# Nanobody swaps at an acidic site on a DjlA-domain protein

How can a binder grip a surface where water-loving carboxylates lie beside nonpolar side chains? Burying a charge costs energy unless a partner replaces the lost water, while covering nonpolar surface requires a matching shape. That is the problem at this site of helices and a loop on the target, Co-chaperone DjlA N-terminal domain-containing protein from Alphaproteobacteria.

Target sequence: MTIQTPMTEQQVLIHLMLAMAAADEAISDAELSRVERLIDFLPVFENFPPEDLDIVTESFVELMSVEEGLDSLMTLLANTLPDELHETAYALAVEIAAADLTVTPEELHLLDMIRDFLKVDKLAAAAIERGARARFHKLPQ

Starting nanobody: QVQLVETGGGLVQPGGSLRLSCTASGFTIKYYPMTWYRQAPGKQRELVAVINPKDGSTNYTDSVRGRFTISRDNTKNMVYLQMNSLKPEDTAVYYCNVLNGNSWGQGTQVTVSS

A model of the two together, with the target as the first chain:
Amino acid sequence: MTIQTPMTEQQVLIHLMLAMAAADEAISDAELSRVERLIDFLPVFENFPPEDLDIVTESFVELMSVEEGLDSLMTLLANTLPDELHETAYALAVEIAAADLTVTPEELHLLDMIRDFLKVDKLAAAAIERGARARFHKLPQ
Amino acid sequence: QVQLVETGGGLVQPGGSLRLSCTASGFTIKYYPMTWYRQAPGKQRELVAVINPKDGSTNYTDSVRGRFTISRDNTKNMVYLQMNSLKPEDTAVYYCNVLNGNSWGQGTQVTVSS
Repeated sequence: MTIQTPMTEQQVLIHLMLAMAAADEAISDAELSRVERLIDFLPVFENFPPEDLDIVTESFVELMSVEEGLDSLMTLLANTLPDELHETAYALAVEIAAADLTVTPEELHLLDMIRDFLKVDKLAAAAIERGARARFHKLPQ
Repeated sequence: QVQLVETGGGLVQPGGSLRLSCTASGFTIKYYPMTWYRQAPGKQRELVAVINPKDGSTNYTDSVRGRFTISRDNTKNMVYLQMNSLKPEDTAVYYCNVLNGNSWGQGTQVTVSS
């Protein structure tokens, strides 16, 4: 028996962040902590109950356990997010990817998919990427 | 870092019992199907047992069904394998992992011999 539950904009954005973070077989504690901090900080997640992250994480793992889970996620993004949140979605994905020293080919491919599915303008995407790089600089030692 | 550390193996006589433990660190097991695999000398690694998240349902390879019990403790981030009525063919290195995971610990040796 398959049970479908409609996702909210906040839940879809969290699925996207988890997809960026979980390039490998499991979401590490460090990756999940980054997602938690963004949920705590950003206005788009206002009123999201922090305890619901467990429920969303379980839903994400179930979604990605099926063969076309990533394609399903891209469809959910495009169908669920209003146009004014498309750049927000891209910015969140970049924020997760920028926390790494090096962006993996899998992360680059996923960023390309998000940009294409959500029709994010190339100049806007470049500006978002540059801004994230600037924020994640370390102090010179 | 994601790590899985298996303990509890040893030498036992046929018919004996062992309890294997797996400590996971660097990720939270509660979201994932967790598994035990084993690899006997000269053989491919084979799936032994699975415990699913949420409902806790389990599944076993036929050769161990009824003798082995997989369990998990999400609060301690641990997975267990209770092994009863051990047979010489159970001799192997035992590994835990996320289902279909590619990051392996060192495993724990189980040897069943007279």

All structures and binding changes here are computed, and none is measured. Numbering runs sequentially along each chain, without an antibody scheme. Each mutant is made from and compared with the baseline, the best design so far.

## K30E

What does reversing a charge in CDR1 do? Predicted affinity falls. The binder's K30 forms a salt bridge with target D54, so glutamate probably turns attraction into repulsion, although the mutant cannot be placed reliably on the target. K30 stays.

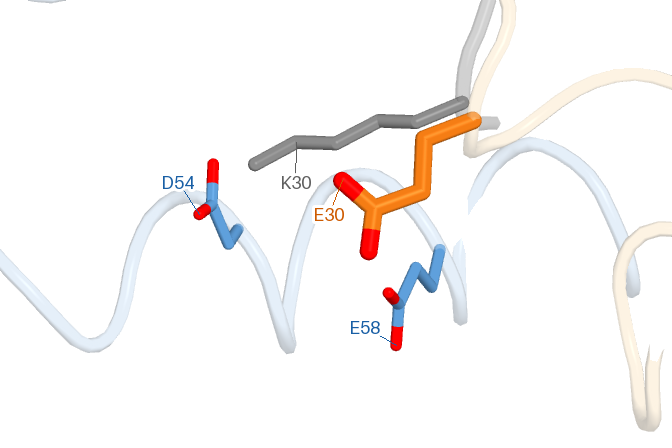
K30E overlaid on the earlier pose, with the old side chain gray, the new one orange, and target D54 and E58 blue. The close-ups each come from a single predicted structure, whose polar contacts are dashed; only those that persist from model to model count as bonds in the text.

## G101T

Does it matter if this CDR3 glycine gains a side chain? The swap is predicted to be harmless, with no gain. G101 only grazes target E25, and threonine finds no lasting partner. The binder's S103 loses its backbone hydrogen bond to E25, apparently at little cost. The baseline is unchanged.

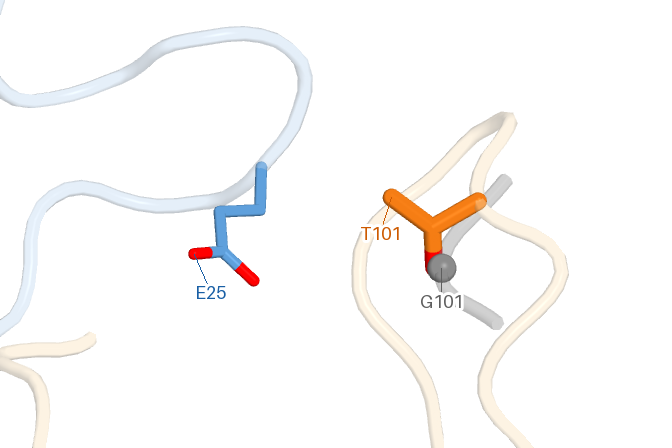
G101T beside target E25.

## Y32D

Can a small acid replace this CDR1 tyrosine? The predicted effect is negative. Y32 rests against target A26 and V61 and hydrogen-bonds to the backbone of I27. The mutant's pose is uncertain, but aspartate seems too short and polar for these jobs. Y32 is kept.

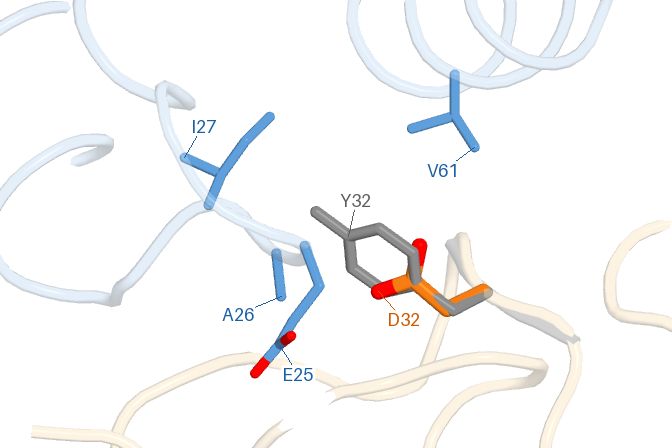
Y32D overlaid on the earlier pose, with target E25, A26, I27 and V61.

## Y31M

How does methionine fare in place of the neighboring CDR1 tyrosine? It is predicted to be harmful. Y31 lies along target D54, T57 and E58 and hydrogen-bonds to D54. No dependable pose emerges for methionine, which lacks both the flat ring and the hydroxyl that likely suit this polar helix face. Y31 remains.

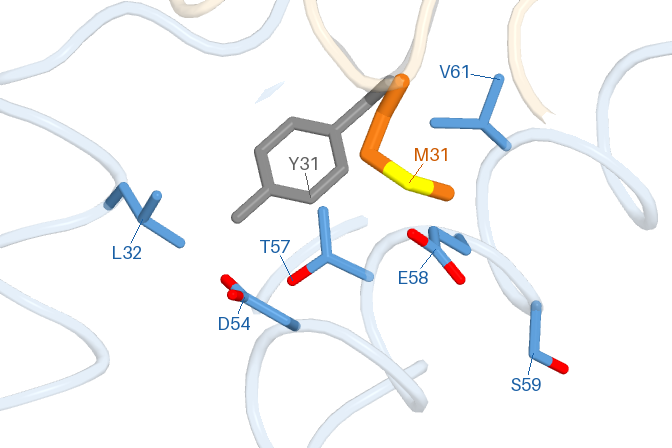
Y31M overlaid on the earlier pose, with target residues including D54, T57 and E58.

## G26R/K54H

What follows from arginine in CDR1 together with histidine in CDR2? Predicted affinity falls, and neither swap is kept. The binder's G26 makes a backbone-to-backbone hydrogen bond with target D29, while its K54 only brushes target E62. With two changes and no trustworthy pose, the contacts cannot assign the loss.

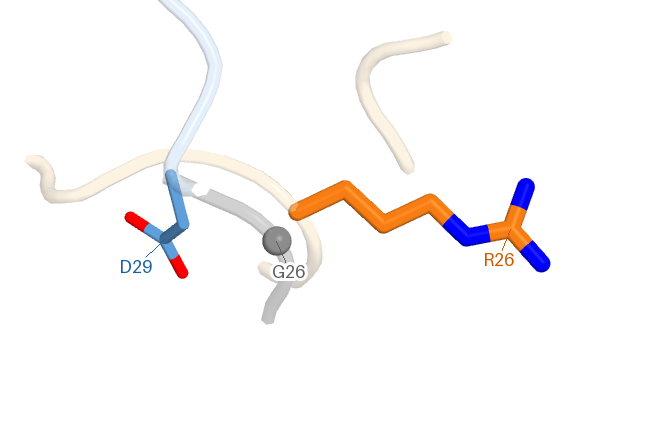
G26R beside target D29.

## F27L

Is leucine interchangeable with this CDR1 phenylalanine? The swap is predicted to be harmful. F27 sits against target A26, and the mutant's placement is unresolved. Since leucine is also nonpolar, the ring's size or shape may matter, either for that contact or for supporting the binder's loop. F27 stays.

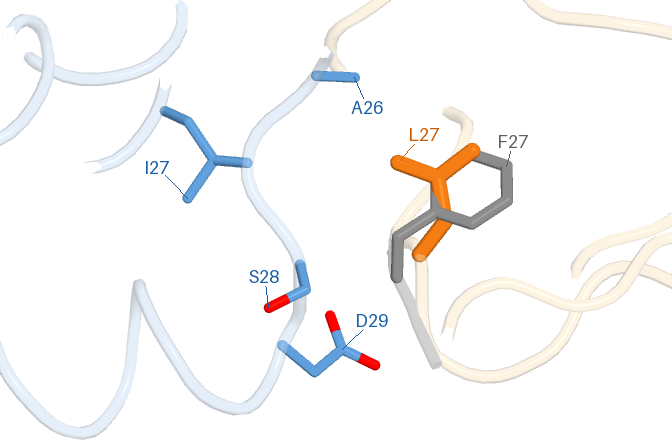
F27L with target A26, I27, S28 and D29.

## S103Y

What happens when a CDR3 serine grows into tyrosine? The predicted effect is negative. S103 hydrogen-bonds to target E25 through both backbone and side chain. Tyrosine carries its hydroxyl much farther out and may spoil that geometry, though there is no reliable pose to check. The starting design remains the baseline.

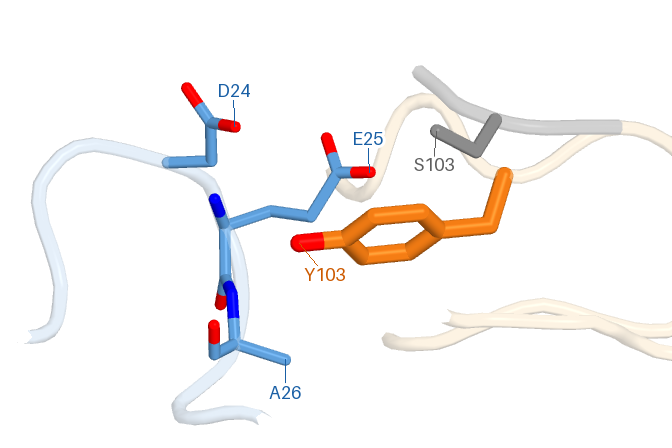
S103Y overlaid on the earlier pose, with target D24, E25 and A26.

## G26N/L99W

How does asparagine in CDR1 combine with tryptophan in CDR3? Predicted affinity rises sharply. L99 has no stable target contact, whereas W99 covers target A26, F60, V61 and M64 and hydrogen-bonds to S65. An indole suits such a patch, offering a broad nonpolar face and an NH for the polar rim.

The binder's N26 keeps glycine's backbone bond to target D29. Its V98 now meets target A26, while its S103 loses the backbone bond to target E25. The contacts suggest tryptophan as the main contributor, but this pair does not separate the swaps. Both enter the new baseline.

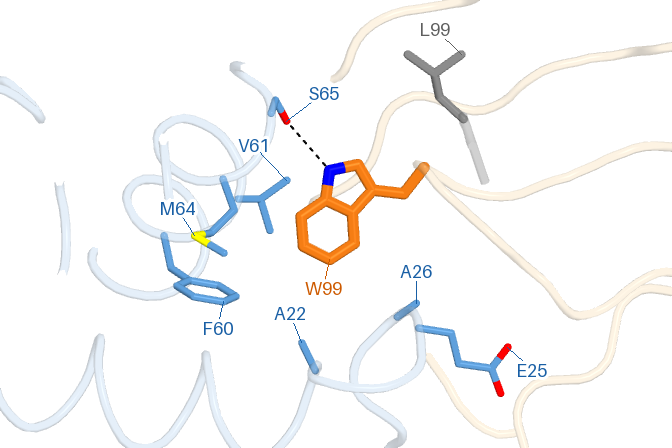
L99W with the old binder overlaid on the new pose, among target residues including A26, F60, V61, M64 and S65.

## N102E

What does an added acid do in CDR3? It is predicted to be very harmful. In this baseline N102 only skims target D24 and E25. Glutamate makes no persistent contact, and the binder's W99 loses its hydrogen bond to target S65. Repulsion from the nearby acids may shift the loop. N102 is retained.

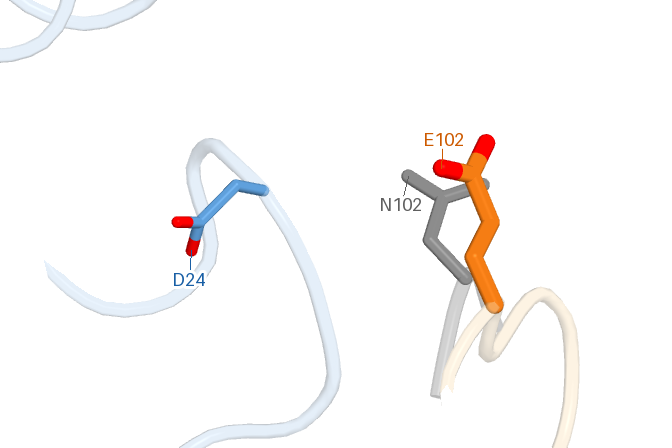
N102E beside target D24.

## N26R/Y32T

Can CDR1 take arginine and threonine together? Predicted affinity falls steeply, so the baseline stands. The swaps put at risk N26's backbone bond to target D29 and Y32's hold on target A26, I27 and V61, and no convincing pose results. Losing the tyrosine is a plausible cause given Y32D, but R26 also appears in an earlier losing pair.

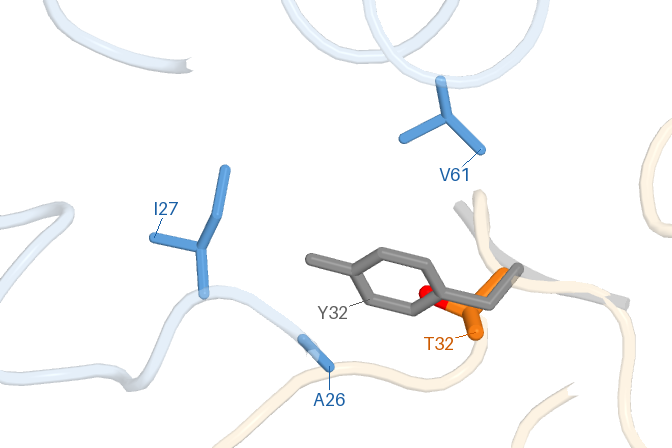
Y32T overlaid on the earlier pose, with target A26, I27 and V61.

## T28K

What does an added positive charge do in CDR1? The swap is predicted to be helpful. T28 hardly reaches target D29, while the longer lysine forms a salt bridge with it. That pairing apparently outweighs the contact lost between the binder's W99 and target A26. K28 joins N26 and W99 in the baseline.

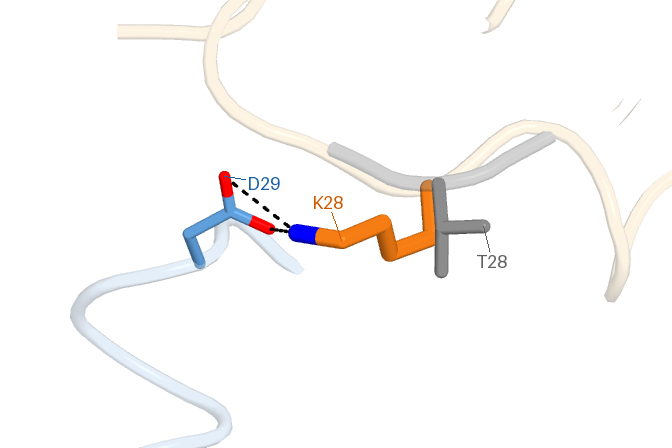
T28K beside target D29.

## N26D/F27H

How do aspartate and histidine fare side by side in CDR1? The predicted effect is strongly negative. In the baseline, N26 bonds to the backbone of target D29 and F27 leans on target A26; the mutant has no well-defined pose. Histidine may be too small and polar to replace phenylalanine, and aspartate may repel D29, but their shares are unknown. Neither is adopted.

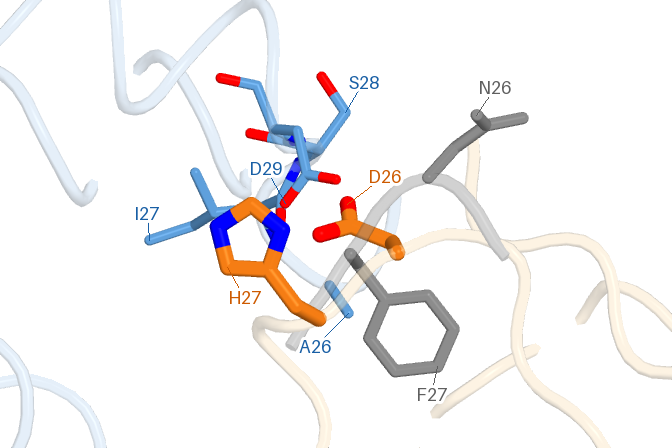
N26D/F27H overlaid on the earlier pose, with target A26, I27, S28 and D29.

## K28R/W99G

What is the net result of arginine in CDR1 and glycine in CDR3? Predicted affinity falls. R28 preserves lysine's salt bridge to target D29, adds one to E36 and lies against L32. G99, however, gives up tryptophan's contacts with target F60, V61, M64 and S65, and the binder's V2 and V98 leave target A26. The lost packing probably outweighs anything arginine adds. The baseline holds.

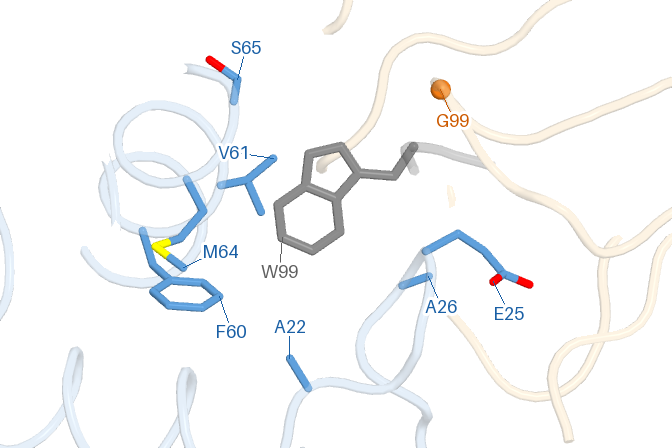
W99G with target residues including F60, V61, M64 and S65.

## W99F

Can a smaller aromatic ring serve at this CDR3 position? The swap is predicted to be very harmful. Phenylalanine, like leucine and glycine, makes no sustained target contact. The binder's V2 and V98 again leave target A26, although its S103 regains the backbone bond to target E25. This single swap suggests that the indole's reach, and perhaps its NH, matter beyond aromaticity alone. W99 stays.

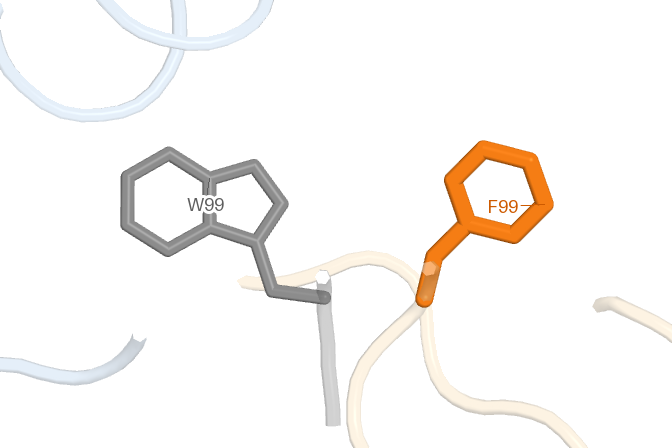
W99F with the old binder overlaid on the new pose and no target residue near enough to draw.

## N26D/S103R

What comes of an acid in CDR1 plus a base in CDR3? Predicted affinity is essentially unchanged. D26 keeps the backbone bond to target D29 but brings a like charge close to it. R103 replaces serine's hydrogen bond to target E25 with a salt bridge, and the binder's framework V2 moves from target A26 to S28. The charge effects may cancel, or both may be small. Neither swap is carried forward.

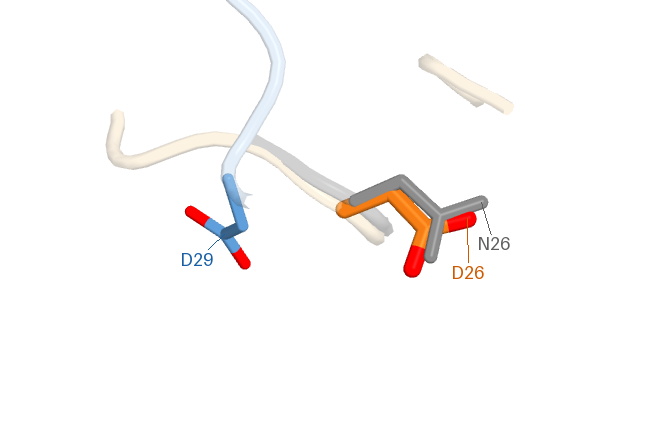
N26D beside target D29.

## F27Y

What does one extra hydroxyl do on this CDR1 ring? Predicted affinity falls sharply. F27 contacts target A26, and the tyrosine mutant cannot be positioned with confidence. Taken with the leucine and histidine mutants, this suggests a snug nonpolar fit, though the contacts do not explain so large a loss. F27 is kept.

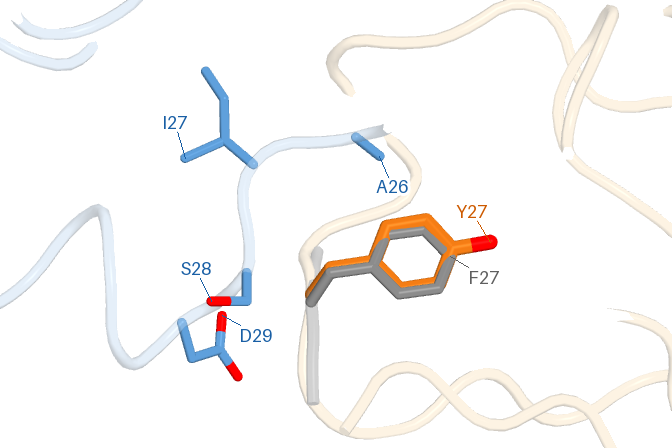
F27Y overlaid on the earlier pose, with target A26, I27, S28 and D29.

## G26N/T28K/L99W

The best design carries these three swaps. Its predicted affinity is far above that of the start, and its interface is modelled with moderate confidence.

Final sequence: QVQLVETGGGLVQPGGSLRLSCTASNFKIKYYPMTWYRQAPGKQRELVAVINPKDGSTNYTDSVRGRFTISRDNTKNMVYLQMNSLKPEDTAVYYCNVWNGNSWGQGTQVTVSS

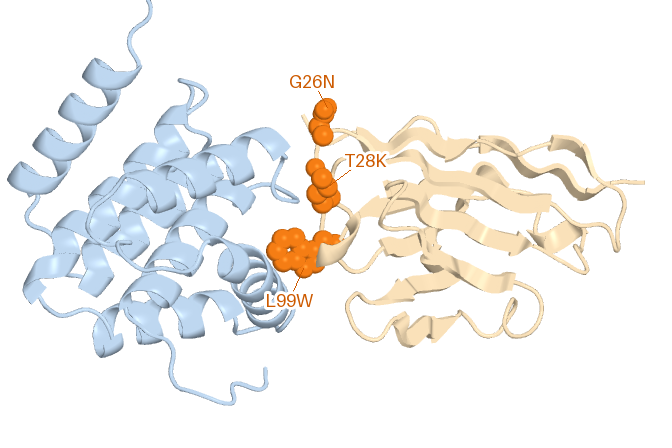
The whole final complex, with the target pale blue, the binder pale orange and side chains that differ from the start as orange spheres.

## What this target wants from a binder

The predictions favor tryptophan at binder position 99, spanning target F60, V61 and M64 and bonding to S65. They also favor positive charges placed at particular acids: binder K28 at target D29, and binder K30 at target D54.

The CDR1 aromatics are best preserved, with F27 on target A26, Y31 along target D54, T57 and E58, and Y32 bridging target A26, I27 and V61. Binder position 26 holds target D29 through its backbone, as glycine, asparagine or aspartate. Position 103 suits a hydrogen-bonding partner for target E25, serine or possibly arginine, but not tyrosine.

The predictions disfavor acids at binder positions 30, 32 and 102, smaller side chains at 99, and even conservative replacements for F27. Positive charge alone is no guarantee on this acidic surface, since both mutants containing R26 lose predicted affinity, though each carries another swap.